# Side-chain swaps in a minibinder against a Flavobacterium GLPGLI family protein

Target sequence (possibly one domain of the protein): MKRDLFFVFLLFIGFNLYAQKSGIEFFYVEKFKNSNPGCRYCFDLETAKLSSVPILNEEDIKNFNWKKQQIILTKKGEHEFTDLKIPLPGLPVVITLNGRKIYGLWFWNQFSSFGCDRVYTYPAVDFKIKFGLPASYTFGKDPRFDEKLRKYVVSKYNQSKNGTK

Starting minibinder, 82 residues: MSEERRKKLEELLELLDEQEETVKKLRKKRLYRSEEEIREGIETWEKLAEEFKDDPEFQKKYERVKKLLEELIEDIRKDRKQ

The two are predicted to dock like this:
Amino acid sequence: MKRDLFFVFLLFIGFNLYAQKSGIEFFYVEKFKNSNPGCRYCFDLETAKLSSVPILNEEDIKNFNWKKQQIILTKKGEHEFTDLKIPLPGLPVVITLNGRKIYGLWFWNQFSSFGCDRVYTYPAVDFKIKFGLPASYTFGKDPRFDEKLRKYVVSKYNQSKNGTK
Amino acid sequence: MSEERRKKLEELLELLDEQEETVKKLRKKRLYRSEEEIREGIETWEKLAEEFKDDPEFQKKYERVKKLLEELIEDIRKDRKQ
């Protein structure tokens, strides 16, 4: 009786910590499939194998301006991120919210001459998340404006503009 | 000029504009330290500049970008003289 209650209590604590503490994270994609022959930078989100450790966690994010689609890193985050090696064809990444995959994007090398037909950003420059490099070079629909992500970001970072302070 | 080549040229001209803006922002931050990555970028742009050597707009934008990248290398070298 008491052992069963204690075990249930431990499970409840573990579940709540997992569900609440992760917030926004960015994971390197270790393995993926390009499921669209006409899309150079598409990959299947559901089967993408993410790194076990995020390359950016919510503690590294000072602000996320939803309207500008721009992340402002903390000082620590900036230093760790400028040391990240990003190949010229881009580094595949997934943004997650509380462990749920939201969309795939590419961290882009600021010296690359390659275009990107999906979501990309220069994290070492201004971390402005864009769709299409150049803007006319796109494939498919823009995945950046997920409603659950928007609500989370606005609530957490844009309190003075949202009126839900 | 074929339609495919014209589209490629238009995309590359926009990429050169983006590259110029990006390098200017990067220079302000002075956090970037890899001369090797910058030279790799210059080499890929140089191949494209040869492909489009007869296009004056491409050559003008390319030369601006190349100059900025070389200046960034010099900035890095100055920061490393310790």
């Amino acid at each position: 009786m008491k052992r069963d209650l204690f075990f249930v209590f431990l499970l409840f604590i573990g579940f709540n910590l997992y569900a609440q503490k992760s917030g926004i994270e960015f994971f390197y994609v270790e393995k993926f499939k390009n499921s669209n022959p006409g899309c150079r930078y598409c990959f299947d989100l559901e089967t993408a194998k993410l790194s076990s450790v995020p390359i950016l966690n919510e503690e590294d994010i000072k602000n996320f301006n939803w309207k500008k689609q721009q992340i402002i890193l903390t000082k620590k985050g900036e230093h760790e991120f400028t040391d990240l090696k990003i190949p010229l064809p881009g580094l595949p990444v997934v943004i997650t919210l509380n462990g749920r995959k939201i969309y795939g994007l590419w961290f882009w090398n600021q010296f690359s001459s390659f275009g990107c037909d999906r979501v990309y950003t220069y994290p070492a420059v201004d971390f402005k998340i864009k769709f299409g490099l150049p803007a006319s070079y796109t494939f498919g629909k823009d995945p950046r404006f997920d409603e659950k992500l928007r609500k989370y970001v606005v609530s957490k970072y844009n309190q003075s503009k949202n009126g839900t302070k | 000029m074929s339609e495919e080549r014209r589209k490629k040229l238009e995309e590359l001209l926009e990429l050169l504009d983006e590259q110029e803006e990006t390098v200017k922002k990067l220079r302000k931050k002075r956090l970037y330290r890899s001369e090797e990555e910058i030279r790799e970028g210059i080499e890929t742009w140089e191949k494209l500049a040869e492909e489009f050597k007869d296009d004056p707009e491409f050559q003008k934008k390319y030369e601006r970008v190349k100059k900025l990248l070389e200046e960034l290398i010099e900035d890095i070298r100055k920061d490393r003289k310790q």

The site consisted mostly of target loops. Binder helix 1 ran past the target's Pro134, Leu133, Tyr122 and Val125, while helix 2 met its Leu88 and Ser113. Side chains from all three binder helices gathered around target Phe111. Every binder residue named below is numbered 72 or lower, and every target residue 78 or higher.

All structures and binding effects here were computed, and none was measured at the bench. Each mutant was compared with the template, meaning the best design up to that point. Swaps always came in pairs, so neither partner can be assigned the outcome alone.

## Around target Phe111 and Val125

The mutant combining p.Leu26Arg and p.Leu69Phe underperformed the starting template in silico. In helix 1, Leu26 had rested against target Gln110 and Phe111. Arginine hydrogen-bonded to Gln110 and reached Val125 but left Phe111, which Phe69 in helix 3 still contacted. Taking a nonpolar neighbor from that ring may have cost more than the new bond returned.

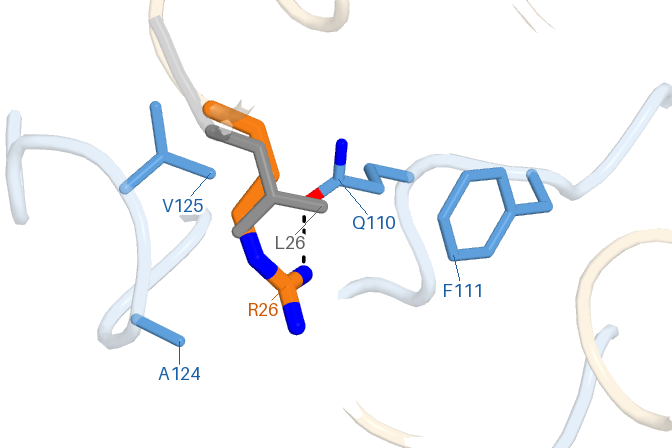
The p.Leu26Arg swap near target Gln110, Phe111 and Val125, with the old side chain gray, the new one orange and target residues blue. In every panel, a dashed line is a polar contact in that particular model; the discussion ignores those that don't recur across predictions.

Pairing p.Lys25Pro with p.Leu69Phe was expected to reduce affinity sharply. Binder Lys25 had lain against target Val125 and formed a salt bridge with Asp126, and proline kept only the Val125 contact. Proline also lacks the backbone NH that a helix needs, so it may have distorted helix 1.

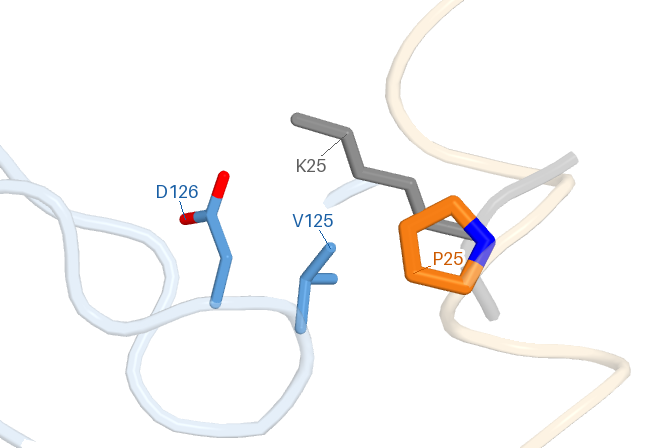
The p.Lys25Pro swap beside target Val125 and Asp126.

By the model, p.Lys25Asn with p.Glu37Thr was far less likely to bind. The short, neutral asparagine lost the Asp126 bridge and only grazed Val125. In helix 2, threonine gave up most of Glu37's contact with target Phe111. A new salt bridge from binder Glu36 to target Lys85 apparently could not compensate.

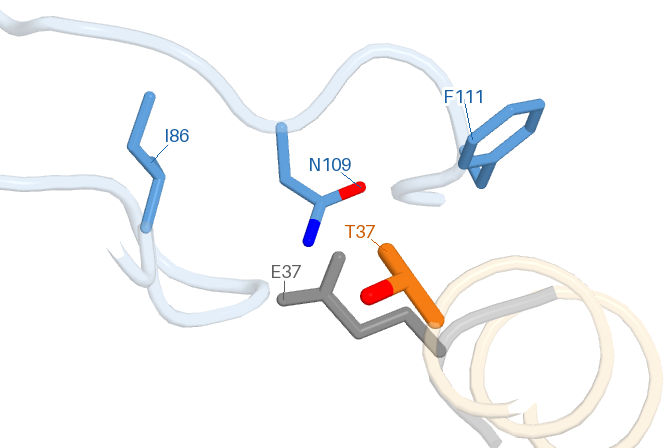
The p.Glu37Thr swap with target Ile86, Asn109 and Phe111.

Next came p.Ile38Phe with p.Trp45Leu, which underperformed badly in silico. These helix 2 positions had touched target Phe111 and Ser113, respectively. The mutant could not be placed reliably on the target, so its contacts are unknown. Enlarging one hydrophobic residue while shrinking another may have upset the helix's fit.

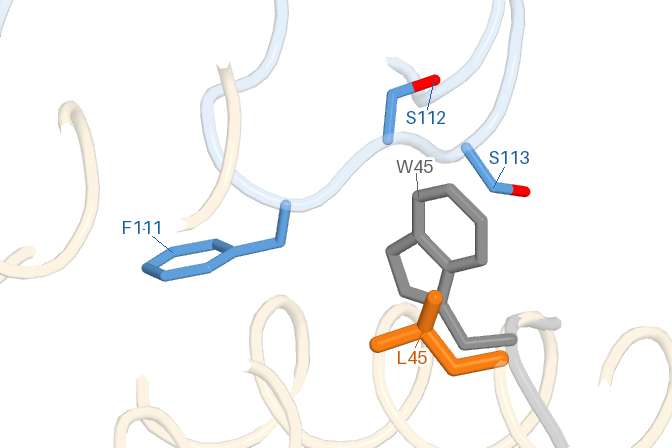
The p.Trp45Leu swap, overlaid on the template's pose, with target Phe111, Ser112 and Ser113.

The swaps p.Gln19Phe and p.Leu48Phe were expected to reduce affinity. Binder Gln19, in helix 1, had hydrogen-bonded to the backbone of target Gln110. Phenylalanine lay against Gln110 and Phe111 but could not make that bond, while Phe48 in helix 2 gained firmer contact with Ser113. The loop's backbone probably preferred a polar partner.

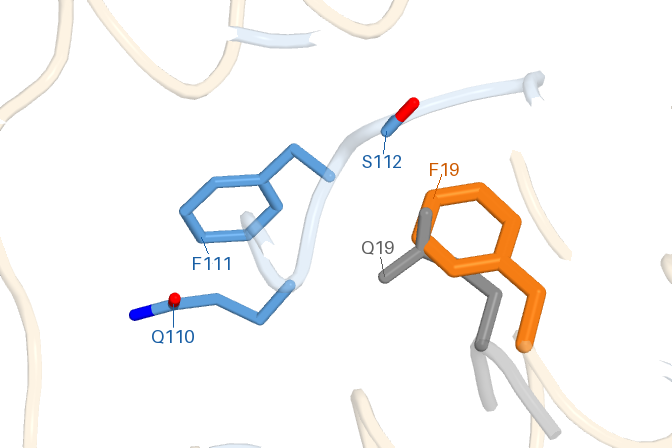
The p.Gln19Phe swap next to target Gln110, Phe111 and Ser112.

A mutant carrying p.Lys29Asn and p.Ile38Leu was much less likely to bind, by the model. Late in helix 1, Lys29 had formed a salt bridge with target Glu78 and a hydrogen bond to the Val125 backbone. Asparagine made neither. Leu38 preserved the Phe111 contact, which makes lost reach and charge at position 29 the more visible explanation.

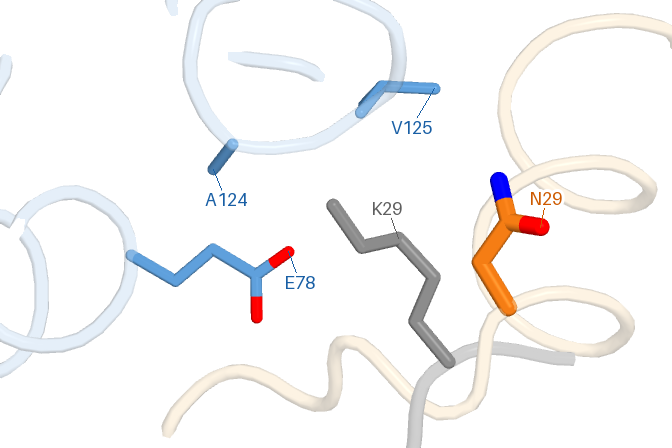
The p.Lys29Asn swap with target Glu78, Ala124 and Val125.

Shortening two side chains, through p.Leu26Val and p.Glu37Asp, gave a mutant that underperformed in silico. Val26 still met target Gln110, and Asp37 found a salt bridge with Lys85, but both withdrew from Phe111. Covering that ring again seemed worth more than a new polar contact.

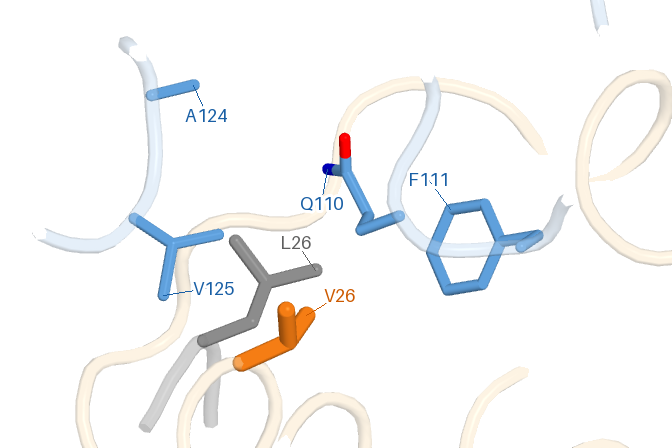
The p.Leu26Val swap among target Gln110, Phe111, Ala124 and Val125.

## The Leu133 patch and the loop through Ser113

Two helix 1 swaps, p.Glu11Arg and p.Glu18His, together outperformed the template in silico. Arg11 lay against target Pro134 and Tyr137, as the glutamate had. His18 gave up a salt bridge to Lys130, kept Leu133, and both leaned on and hydrogen-bonded to Tyr122. A ring with polar nitrogens plausibly suited that tyrosine, although the shift in charge may also have helped. This mutant became the template.

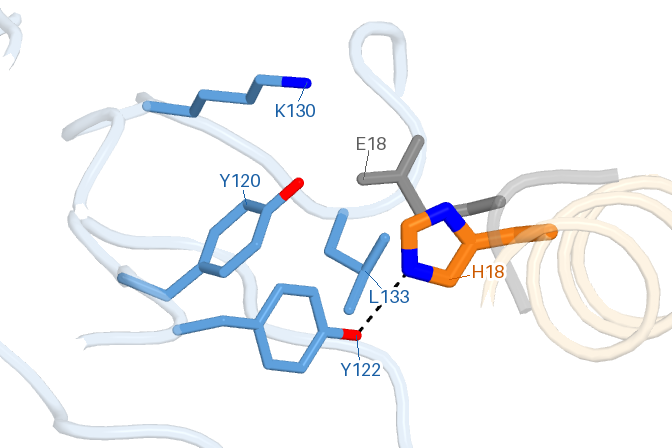
The p.Glu18His swap with target Tyr120, Tyr122, Lys130 and Leu133.

On that background, p.Leu15Ala plus p.Leu69Ile was expected to reduce affinity greatly. Binder Leu15, in helix 1, had covered target Gly115, Leu133 and Pro134, whereas alanine held no lasting contact. Ile69 only brushed Phe111. Hydrophobic contact thus thinned in two places, a likely cause of the decline.

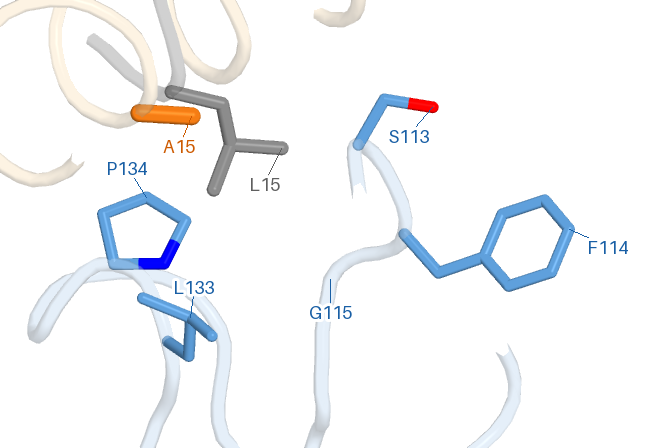
The p.Leu15Ala swap facing target Ser113, Gly115, Leu133 and Pro134.

The model made p.Gly41Ile with p.Leu48Met far less likely to bind. Both helix 2 positions had been at the fringe of contact, Gly41 by target Phe111 and Leu48 by Ser113. No dependable complex emerged. One possibility is that glycine left room for Phe111 that a branched side chain took away.

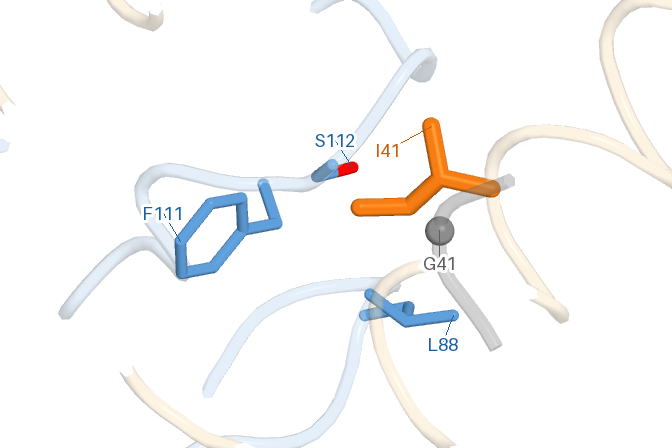
The p.Gly41Ile swap near target Leu88, Phe111 and Ser112.

Combining p.His18Thr and p.Gln19Asp produced a mutant that underperformed heavily in silico, and its position on the target was uncertain. The template had used these residues to hydrogen-bond to target Tyr122 and the Gln110 backbone. Threonine lacked histidine's ring and reach, and aspartate would have been a poor partner for backbone carbonyl oxygens.

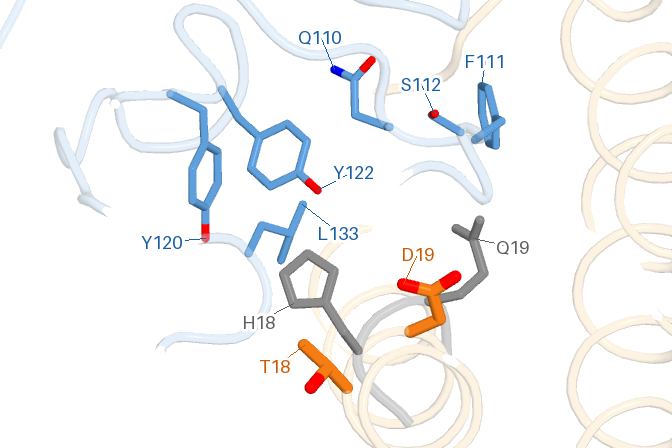
The p.His18Thr and p.Gln19Asp swaps, overlaid on the template's pose, with target Gln110, Phe111, Tyr122 and Leu133.

A large drop in affinity was expected from p.His18Phe with p.Leu72Phe. Phe18 retained contact with target Tyr122 and Leu133 but lost the hydrogen bond, suggesting that a ring alone was not enough. In helix 3, Phe72 met Phe111 as leucine had, though its bulk may have strained the bundle.

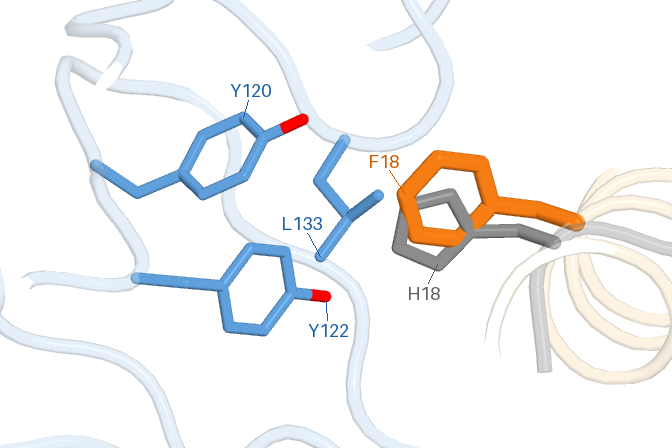
The p.His18Phe swap against target Tyr120, Tyr122 and Leu133.

The mutant with p.Leu15Val and p.Thr44Tyr was about as likely to bind as the template, by the model. Val15 traded target Gly115, Leu133 and Pro134 for Ser113. In helix 2, Tyr44 dropped threonine's hydrogen bond to Ser113 but lay against Leu88 and Phe114. Gains and losses may have cancelled, and neither swap was kept.

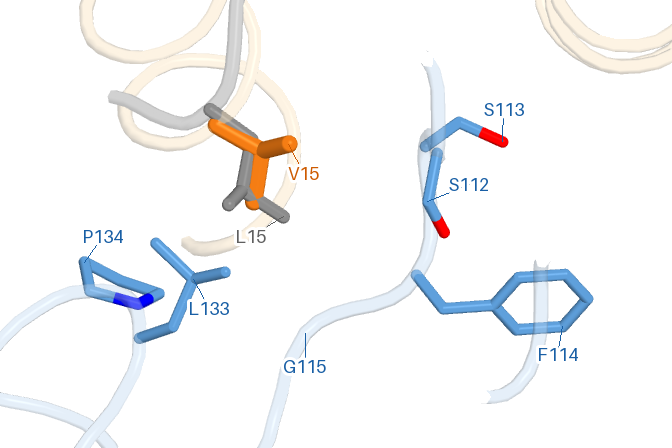
The p.Leu15Val swap with target Ser113, Gly115, Leu133 and Pro134.

## Along helix 1 and across to the Phe111 pocket

Introducing p.Glu14Lys and p.Lys29Val was expected to reduce affinity substantially. Lys14, in helix 1, kept contact with target Pro134 and hydrogen-bonded to Ser136. Val29, however, lost the bond to the Val125 backbone and found no stable partner. As with asparagine there, a short side chain seemed unable to span the gap.

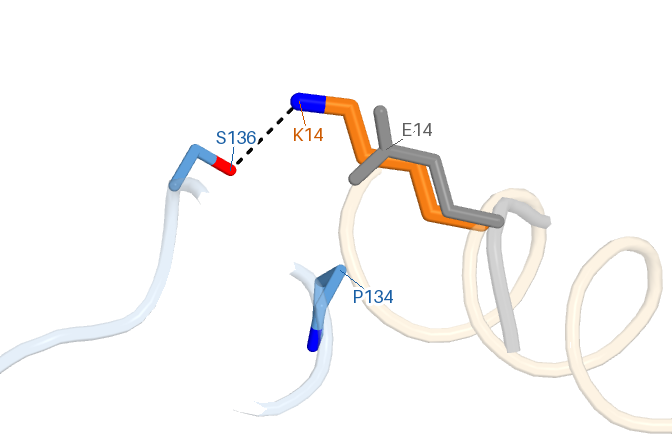
The p.Glu14Lys swap beside target Pro134 and Ser136.

With p.Gly41Phe and p.Leu72Ala, the binder underperformed by a wide margin in silico and had no trustworthy docked arrangement. Phenylalanine may have crowded target Phe111, echoing the earlier isoleucine at position 41. Alanine, meanwhile, removed most of a leucine that had supported the same ring.

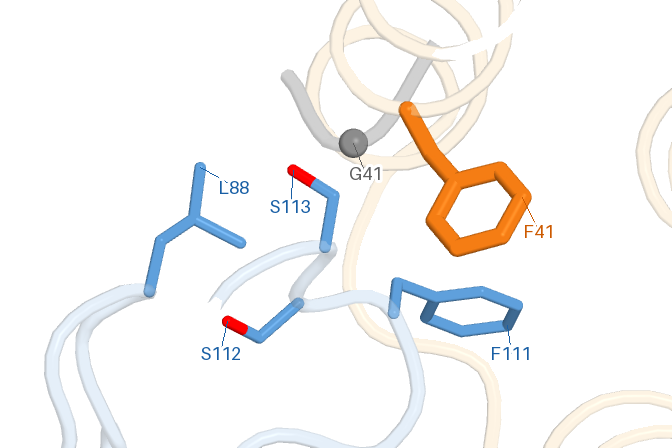
The p.Gly41Phe swap with target Leu88, Phe111, Ser112 and Ser113.

The helix 2 pair p.Glu37Leu and p.Trp45Leu was far less likely to bind, by the model. Leu37 contacted target Lys85 instead of Phe111, and Leu45 scarcely reached Ser113. Binder Thr44 also lost its hydrogen bond to Ser113, hinting that the large tryptophan had helped seat this helix against the loop.

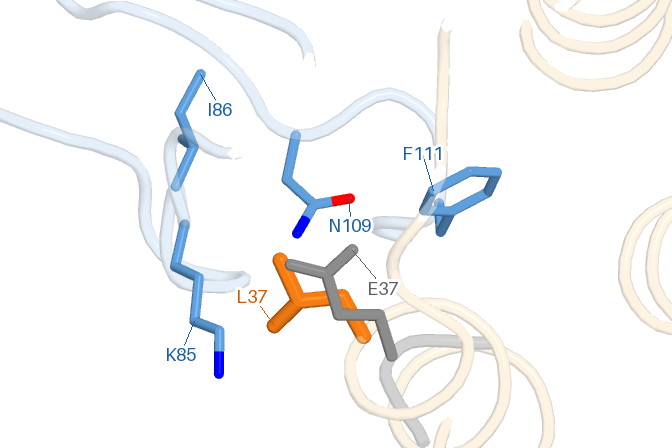
The p.Glu37Leu swap near target Lys85, Ile86, Asn109 and Phe111.

Together, p.Gln19Lys and p.Lys29Arg were expected to enhance affinity. Lys19 gave up glutamine's Phe111 contact but hydrogen-bonded to the backbones of target Asn109, Gln110 and Ser112, and to Tyr122. Its charged amino group probably suited the loop's carbonyl oxygens. Arg29 kept the Val125 backbone bond and restored the Glu78 salt bridge, which had lapsed in the template. Both swaps were carried into a new template.

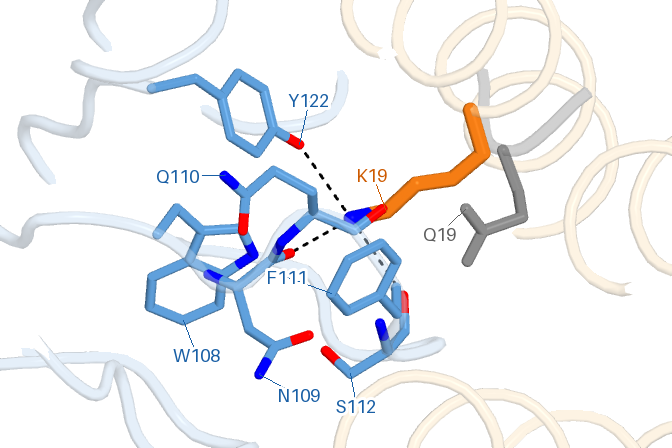
The p.Gln19Lys swap with target Asn109, Gln110, Ser112 and Tyr122.

Against this template, p.Lys25Arg with p.Leu69Tyr underperformed severely in silico. Arg25 preserved lysine's contacts with target Val125 and Asp126, while Tyr69 stayed against Phe111 and added a hydrogen bond to the Gln110 backbone. Those contacts did not explain the loss. Elsewhere, binder Glu40 and Thr44 parted from target Leu88, so the larger residue at 69 may have shifted helix 2.

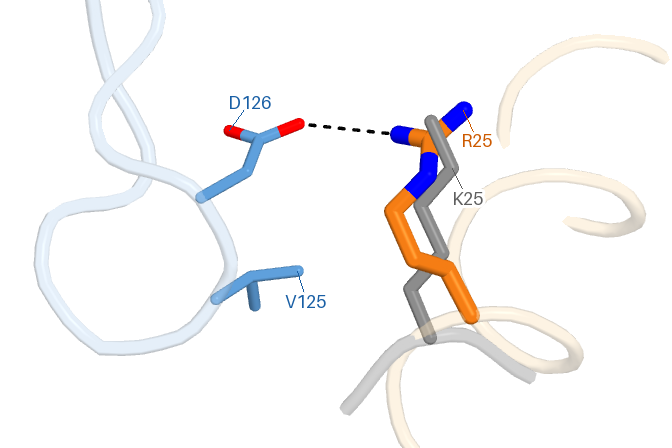
The p.Lys25Arg swap beside target Val125 and Asp126.

## The assembled interface

The best design overall carried p.Glu11Arg, p.Glu18His, p.Gln19Lys and p.Lys29Arg, all in helix 1. It far outperformed the starting binder in silico, and its interface was predicted with confidence.

Its sequence: MSEERRKKLERLLELLDHKEETVKKLRKRRLYRSEEEIREGIETWEKLAEEFKDDPEFQKKYERVKKLLEELIEDIRKDRKQ

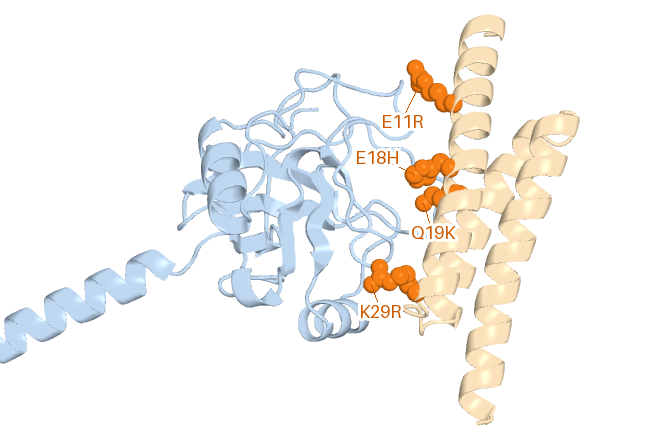
The whole final complex, with the target pale blue, the binder pale orange and side chains that differ from the start shown as orange spheres.

## What this target wants

The predictions favored a close-fitting pocket for target Phe111, lined by binder Leu26, Glu37, Ile38, Leu69 and Leu72. They also favored glycine at 41, presumably for clearance, and tryptophan at 45 against target Ser112 and Ser113. Every mutant that altered one of these positions underperformed, though always alongside a second swap.

Along helix 1, they favored side chains matched to polar partners: histidine at 18 for target Tyr122, lysine at 19 for the loop backbone around Gln110, lysine at 25 for Asp126, and arginine at 29 for Glu78 and the Val125 backbone. Arg11 lay against Pro134 and Tyr137, but its own contribution was never isolated. Positions 15 and 44 appeared more flexible, since valine and tyrosine were tolerated there together.

On this computed evidence, the things to avoid are bulk at 41, aromatic rings at 69 or 72, proline within helix 1, alanine at 15 and short side chains at 25 or 29. The same goes for residues at 18 or 19 that cannot keep the hydrogen bonds, and for new salt bridges gained at the expense of covering Phe111.